The target is human RPABC3, a subunit shared by RNA polymerases I, II and III. The site spans β-strands, neighbouring loops and a helical segment, and the binder is a nanobody.

Target sequence: AGILFEDIFDVKDIDPEGKKFDRVSRLHCESESFKMDLILDVNIQIYPVDLGDKFRLVIASTLYEDGTLDDGEYNPTDDRPSRADQFEYVMYGKVYRIEGDETSTEAATRLSAYVSYGGLLMRLQGDANNLHGFEVDSRVYLLMKKLAF

Starting nanobody, numbered sequentially along its chain: QVQLQESGGGLVQAGGSLRLSCTTSGFTISRYVLSWFRQAPGEEREFVGEIYLSGGSTRYADSVKGRFTISRDNAKNTFYLQMNSLKTEDTAVYYCARLLLVNLGPDDPSAYHPWGQGTQVTVSS

Modelled complex:
């Protein structure tokens, strides 16, 4: 409830076009399950990431585990279970663009969802069926946890 | 369940020193930014300082810079606030907290979850 997207991604490249800021890296990732492509800016001062890392990614409309809507602000005094408690890196952002994949020649529709987390960008691209929960101007949480081995 | 618990508060004379501890459970503290805040009666929670992940770099509010030091012991799941040259204006309830929303301002209390229950520090003249 409240989960818009969930998958496991492999980090395939980091900053392929070079860095503009020391504290931020742009990750290029591929999903293990649904052939999704992800470009994601992360604050590497807080959350270091290396090539070949795998991580679980969840995009959710609320941090409440029961799916209760919130007003887009997490309340630190609320004692209800938070889905964020099981994750290592969390951002709050806004979906600002959804586009079709203009390079596709197949009958299946591919879409790109773009989210801004206060200037840190995400593009999540793949089969439209995996992206139907995203709406322009909606607020979302990004939750991320590296898989440890 | 993720928990933080402060200890080490008490009464101390101005110019003295005190060390606060924050004991944590349910997470690996070396993977998070951890912070101390304080709250005087009738005031909002005020950022005191933070310690970053495994590099261990720290940042402090101007009002405590040079007097307070944050450190951590990953093996004990504990981080510390060493307070030196205490002043009466340092009297407050001190809280430890874990940064949650990394894209909000790090001085913003709403970016943090969970919080400890707080420990009172009273500095007498």

All structures and binding effects here are predicted by computation, not measured in a laboratory.

At the start, the binder's CDR3 loop lies against the strand around target V90, CDR2 meets target Q45 and I46, and CDR1 reaches target I46 and E88. Each trial modifies the running best and is compared with it, and only substitutions from an improved design are carried forward.

Q: What do L53K in CDR2 and L100I and N103V in CDR3 do?

A: Predicted binding is greatly reduced, and no reliable pose emerges. Originally, L53 touches target I46, L100 nestles among target Y74, A84 and V90, and N103 hydrogen-bonds to the backbone of target Y92. Valine cannot make that side-chain bond, and isoleucine's branching may fit poorly, but the effects cannot be separated.

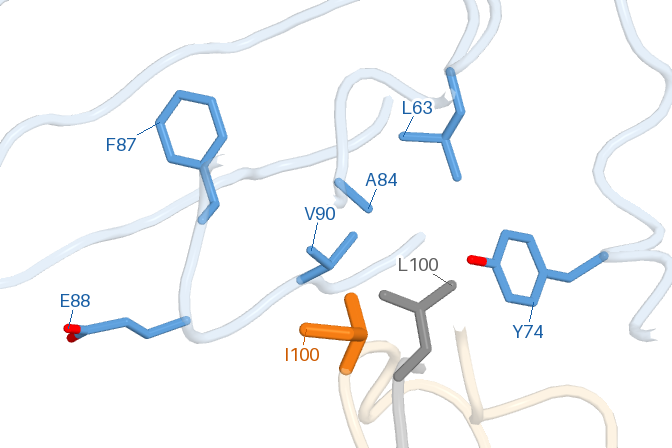
L100I near target Y74, A84 and V90, with the old side chain gray, the new one orange and target residues blue. Here and below, any dashes link polar atoms that lie close in one sampled model; some don't hold up in repeat predictions, and the text doesn't count them.

Q: How does Y32K in CDR1 fare with R98E and L100D in CDR3?

A: The set is predicted to weaken binding greatly, leaving the pose uncertain. It removes Y32, which bonds to the backbone of target F87. Acids at 98 and 100 plausibly put negative charge beside target D85 and within a hydrophobic patch.

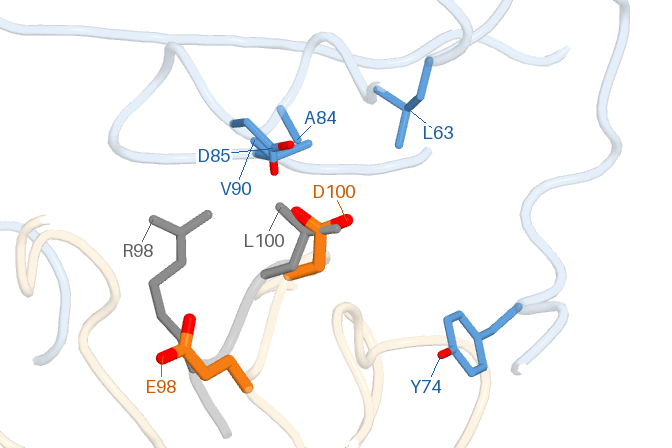
L100D and R98E near target Y74, A84, D85 and V90.

Q: What follows from Y32H in CDR1 with L101M and H113M in CDR3?

A: Predicted binding is reduced. H32 loses the hydrogen bond to target F87, M113 loses the one to target Y74, and M101 trades target V90 for Y92. The missing polar contacts may contribute.

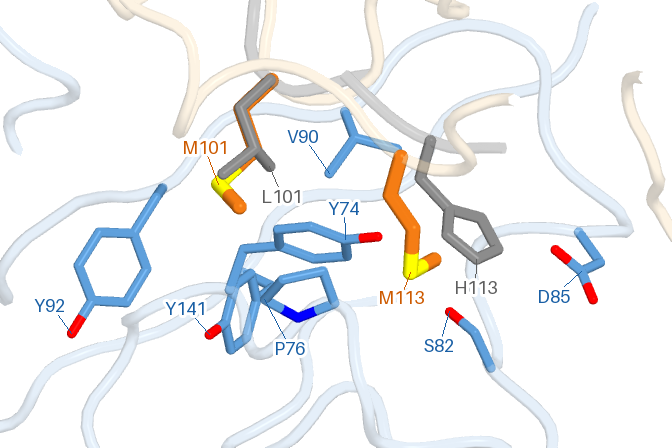
L101M and H113M with target Y74, V90, Y92 and Y141.

Q: What does L53V in CDR2 do alone?

A: Predicted binding is slightly improved, making this the running best. The smaller valine still rests against target I46, while binder Y52 loses its contact there. The contacts do not explain the gain.

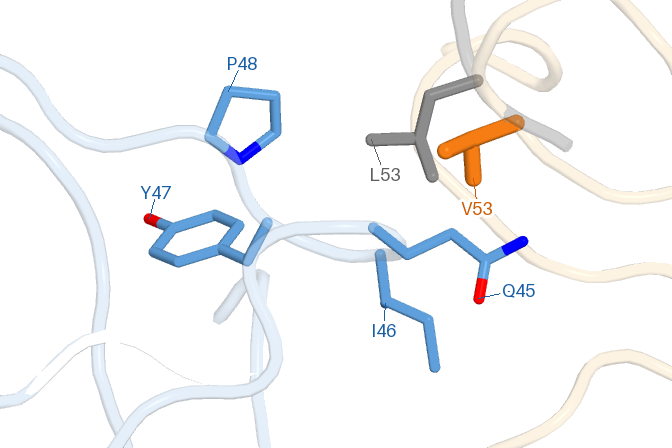
L53V beside target Q45, I46, Y47 and P48.

Q: What about R31S in CDR1 with V53R and S54N in CDR2?

A: Predicted binding is essentially unchanged. R53 and N54 hydrogen-bond to the backbone of target I46 and Q45 respectively, perhaps offsetting the loss of R31's salt bridge to target E88.

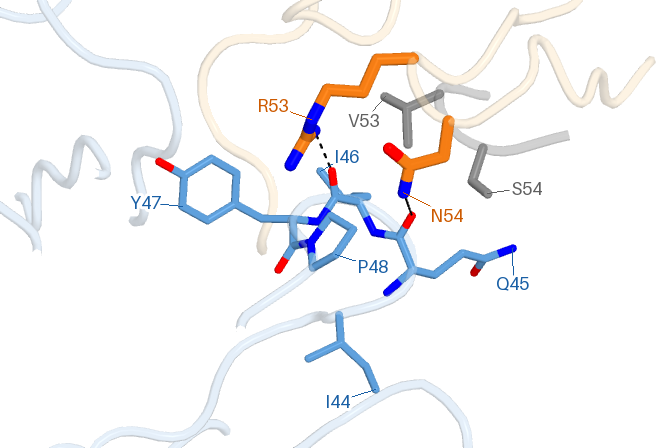
V53R and S54N along target Q45, I46, Y47 and P48.

Q: How do R31V and Y32V in CDR1 combine with H113N in CDR3?

A: They leave predicted binding about the same. The salt bridge to target E88 goes, V32 takes over from V53 against target I46, and N113 hydrogen-bonds to target Y74. Gains and losses may balance.

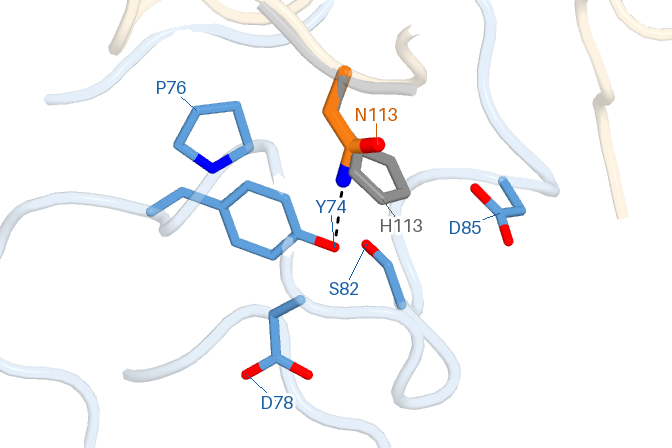
H113N near target Y74, P76 and D85.

Q: What is the effect of Y52I in CDR2 with V102W and S110W in CDR3?

A: These substitutions are predicted to weaken binding. I52 still meets target Q45, W102 keeps the backbone pairing with target V90, and W110 spreads across target G72, E73, Y74 and Y92. However, position 102 leaves target M91 and L100 leaves target V90, suggesting that the added bulk disturbs how CDR3 sits.

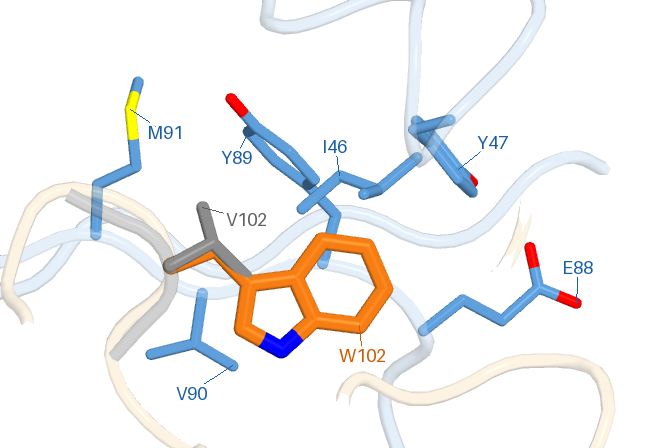
V102W among target I46, Y47, Y89, V90 and M91.

Q: What happens with Y32H in CDR1 and N103Y and H113L in CDR3?

A: Predicted binding is little changed, although the nanobody shifts. Y103 exchanges hydrogen bonds to the target backbone for packing against target V90, M91, Y92 and Y141, which may compensate. H32 meets target E88, and L113 moves from target Y74 to D85.

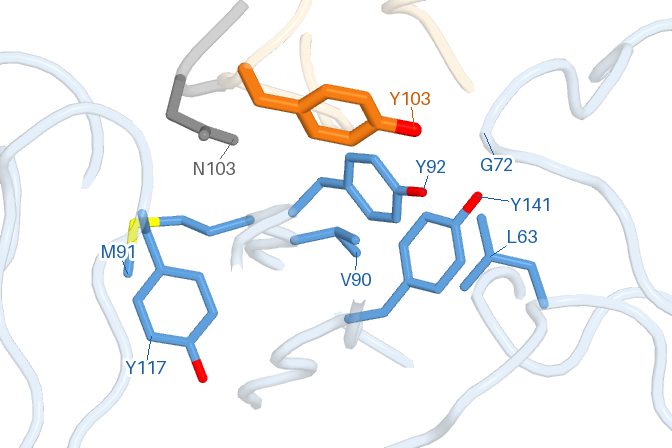
N103Y with target V90, M91, Y92, Y117 and Y141.

Q: How does Y32K in CDR1 fare with R98Q and V102Y in CDR3?

A: Predicted binding is reduced. Y102 retains the backbone bond to target V90 but loses target M91, while K32 and Q98 make little or no contact. The nanobody repositions, and V33, Y52 and V53 let go of the loop bearing target Q45 and I46. A large ring at 102 may be hard to accommodate.

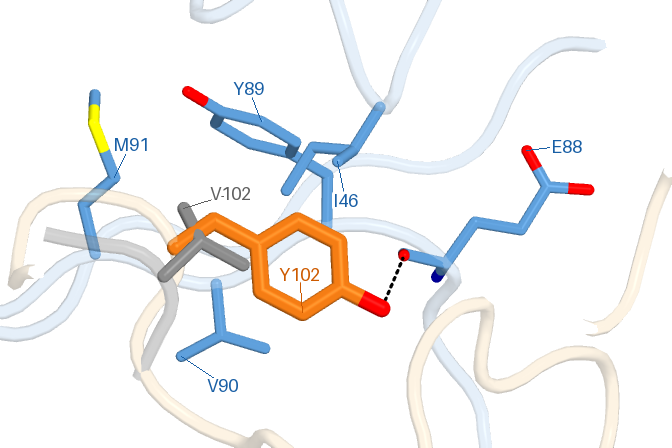
V102Y near target I46, E88, Y89 and V90.

Q: What does H113W in CDR3 do alone?

A: Predicted binding stays about level. Tryptophan keeps target Y74 and adds target Y64 and S82, while nearby framework contacts rearrange and V33 loses target I46. There appears to be room for a larger ring, but no net reward.

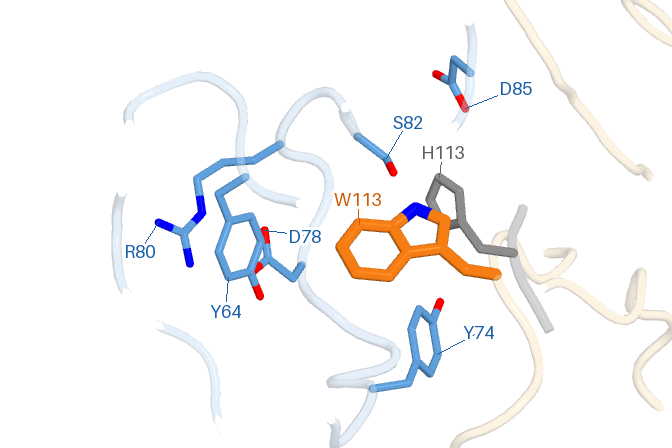
H113W beside target Y64, Y74 and S82.

Q: What results from R31N, S54N and L101Y, one in each CDR?

A: Predicted binding is greatly reduced, with no dependable pose. Before the change, L101 fits against target V90, Y92 and Y141. Trial 5 tolerates both S54N and the loss of R31, so crowding by the binder's new tyrosine is the likeliest cause.

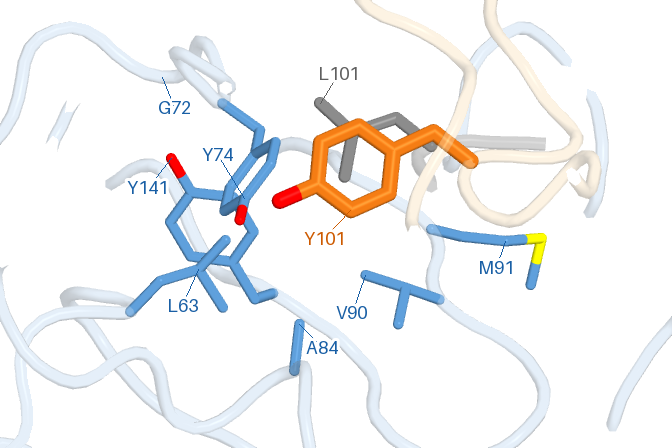
L101Y near target V90, M91 and Y141.

Q: And R31T, V53R and G105P, again one in each CDR?

A: There is no clear change in predicted binding. R53 adds a bond to the backbone of target I46 and packing against target Y47, possibly making up for the lost salt bridge to target E88. P105, like the glycine it replaces, makes no lasting contact.

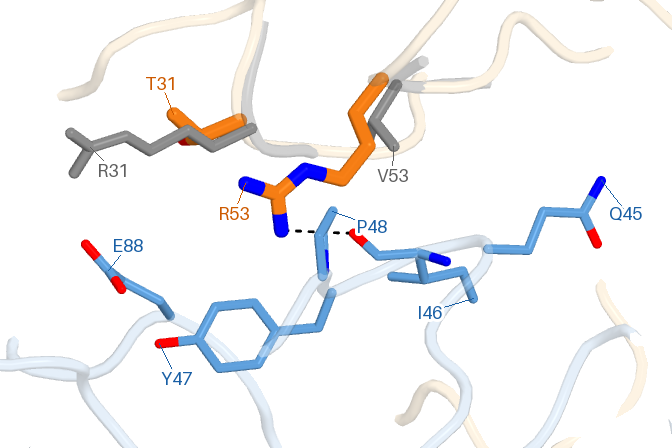
V53R and R31T with target I46, Y47 and E88.

Q: What does V53R in CDR2 do alongside D107E and P109E in CDR3?

A: This combination is predicted to weaken binding. R53 now lacks the backbone bond and lies near the like charge of target K146. The glutamates hardly engage, while H113 and framework W115 lose target Y74 and P76 respectively. Either repulsion or lost packing could be responsible.

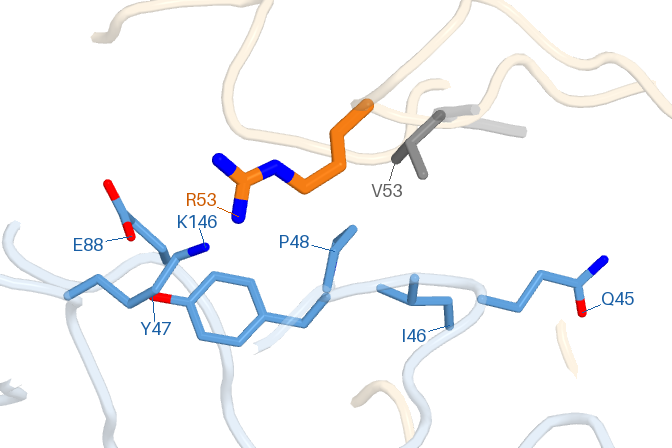
V53R near target I46, Y47 and K146.

Q: How do I29S and R31N in CDR1 combine with P106R in CDR3?

A: Predicted binding is improved, and all three join L53V in the running best. S29 gains contact with target E88 as position 31 gives up its salt bridge there. N31 and R106 only graze the region around target I46. These modest contacts offer no clear explanation.

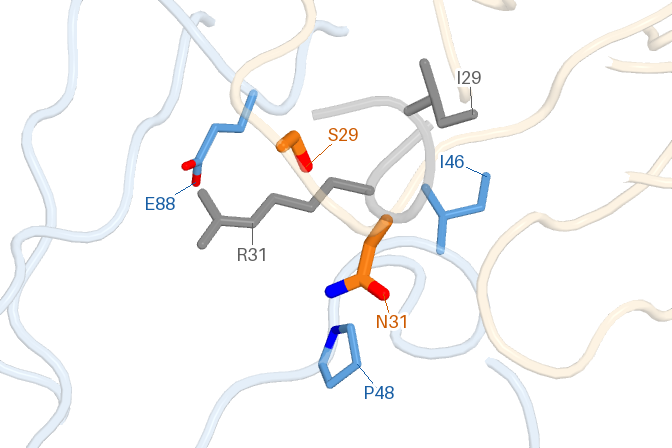
R31N and I29S with target I46, P48 and E88.

Q: What do L100V, L101Y and R106T, all in CDR3, do?

A: They are predicted to weaken binding sharply, and the nanobody cannot be placed reliably. Both leucines previously press against target V90, whereas R106 is peripheral. Shortening one leucine and enlarging the other probably spoils a close hydrophobic fit.

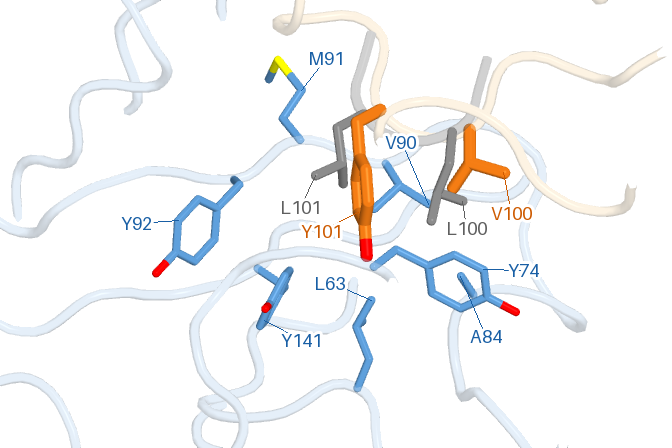
L101Y and L100V among target Y74, V90, Y92 and Y141.

Q: What about V33Y in CDR1 with L100P and R106M in CDR3?

A: Predicted binding is greatly reduced, and the pose is unresolved. Proline removes the leucine that meets target V90 and may distort the loop. Tyrosine could also crowd target I46, where V33 sits.

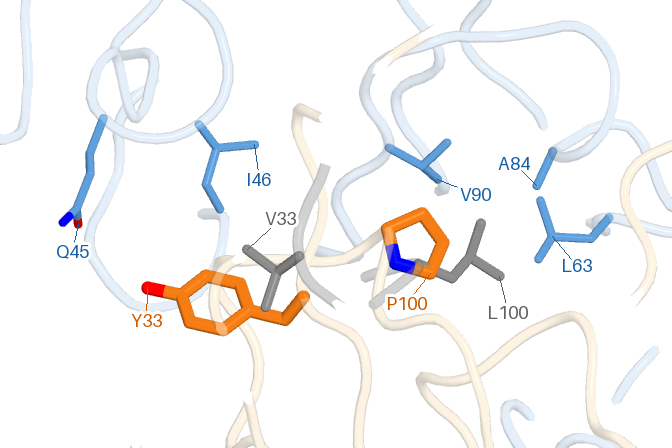
L100P and V33Y near target I46, A84 and V90.

Q: What follows from S54N and G55S in CDR2 with S110E in CDR3?

A: Predicted binding is greatly improved, and all three enter the running best. Unlike the old serine, N54 hydrogen-bonds to the backbone of target Q45 and I46. N31 gains target Y47, and H113 gains target P76. S55 makes no stable contact, and E110 sits near the like charge of target E73. The amide's bonds are a plausible contributor, but S54N brings no net gain with other partners in trials 5 and 11, so credit belongs to the set.

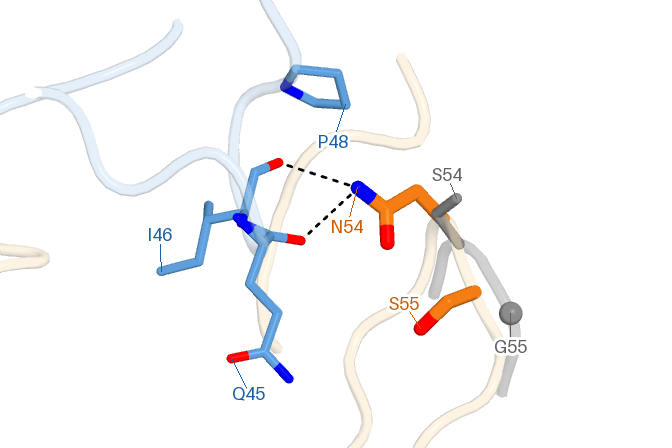
S54N and G55S beside target Q45, I46 and P48.

Q: What does N31F in CDR1 do alone?

A: Predicted binding is effectively unchanged. The ring extends contact from target Y47 to P48 and K146, but N54 loses its bonds to the target backbone. The new packing may simply replace their contribution.

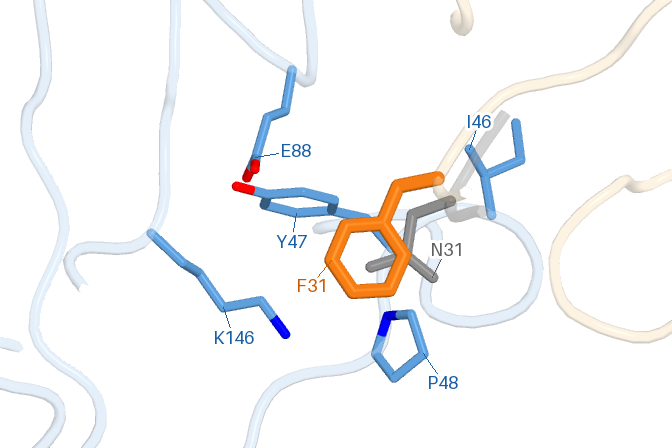
N31F with target Y47, P48 and K146.

Q: How does N31R in CDR1 fare with G105P and E110S in CDR3?

A: Predicted binding remains about the same. R31 restores the salt bridge to target E88 but approaches the positive target K146. S110 removes the like-charge pairing with target E73, P105 stays out of steady contact, and L101 and H113 lose target Y92 and Y74 respectively. These effects may cancel.

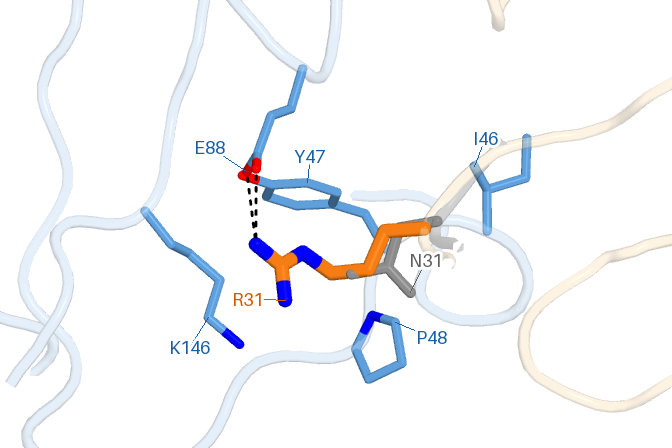
N31R near target Y47, P48, E88 and K146.

The overall best design comes from trial 17. It carries I29S, R31N, L53V, S54N, G55S, P106R and S110E, and its predicted binding is greatly improved over the start, with a confidently modelled interface.

Final sequence: QVQLQESGGGLVQAGGSLRLSCTTSGFTSSNYVLSWFRQAPGEEREFVGEIYVNSGSTRYADSVKGRFTISRDNAKNTFYLQMNSLKTEDTAVYYCARLLLVNLGRDDPEAYHPWGQGTQVTVSS

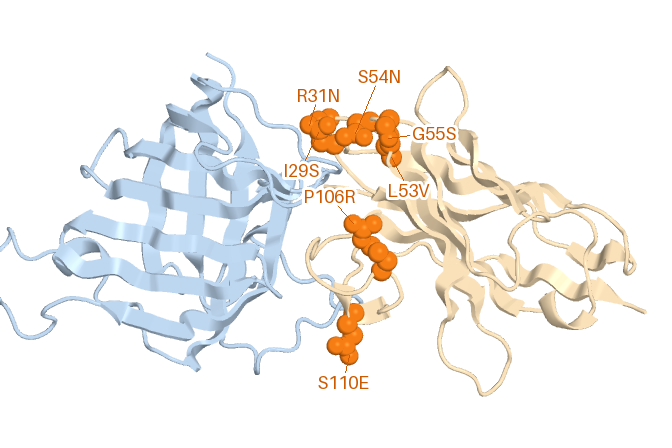
The final complex, with the target pale blue, the binder pale orange and side chains that differ from the start as orange spheres.

The predictions favor an aliphatic CDR3 core on the strand around target V90. That means leucines at binder positions 100 and 101, and a compact valine at 102 that packs against target I46, Y89 and M91 while its backbone pairs with the strand. N103 adds hydrogen bonds to the backbone of target Y92 and Y117, although tyrosine is tolerated there in one combination.

Around this core, the predictions favor V33 and Y52 against the loop bearing target Q45 and I46, valine over leucine at 53, and an amide at 54 that can reach the loop's backbone, in company with S55 and E110. S29, N31 and R106 likewise help as a group. H113 and W115 cover the patch formed by target Y74 and P76. Binder positions 31 and 113 accept varied side chains, and the salt bridge to target E88 appears dispensable.

The changes to avoid are replacing L100 or L101, putting a large aromatic at 102, and probably bringing positive charge from position 53 close to target K146. Each accompanies weaker predicted binding, though always alongside other substitutions.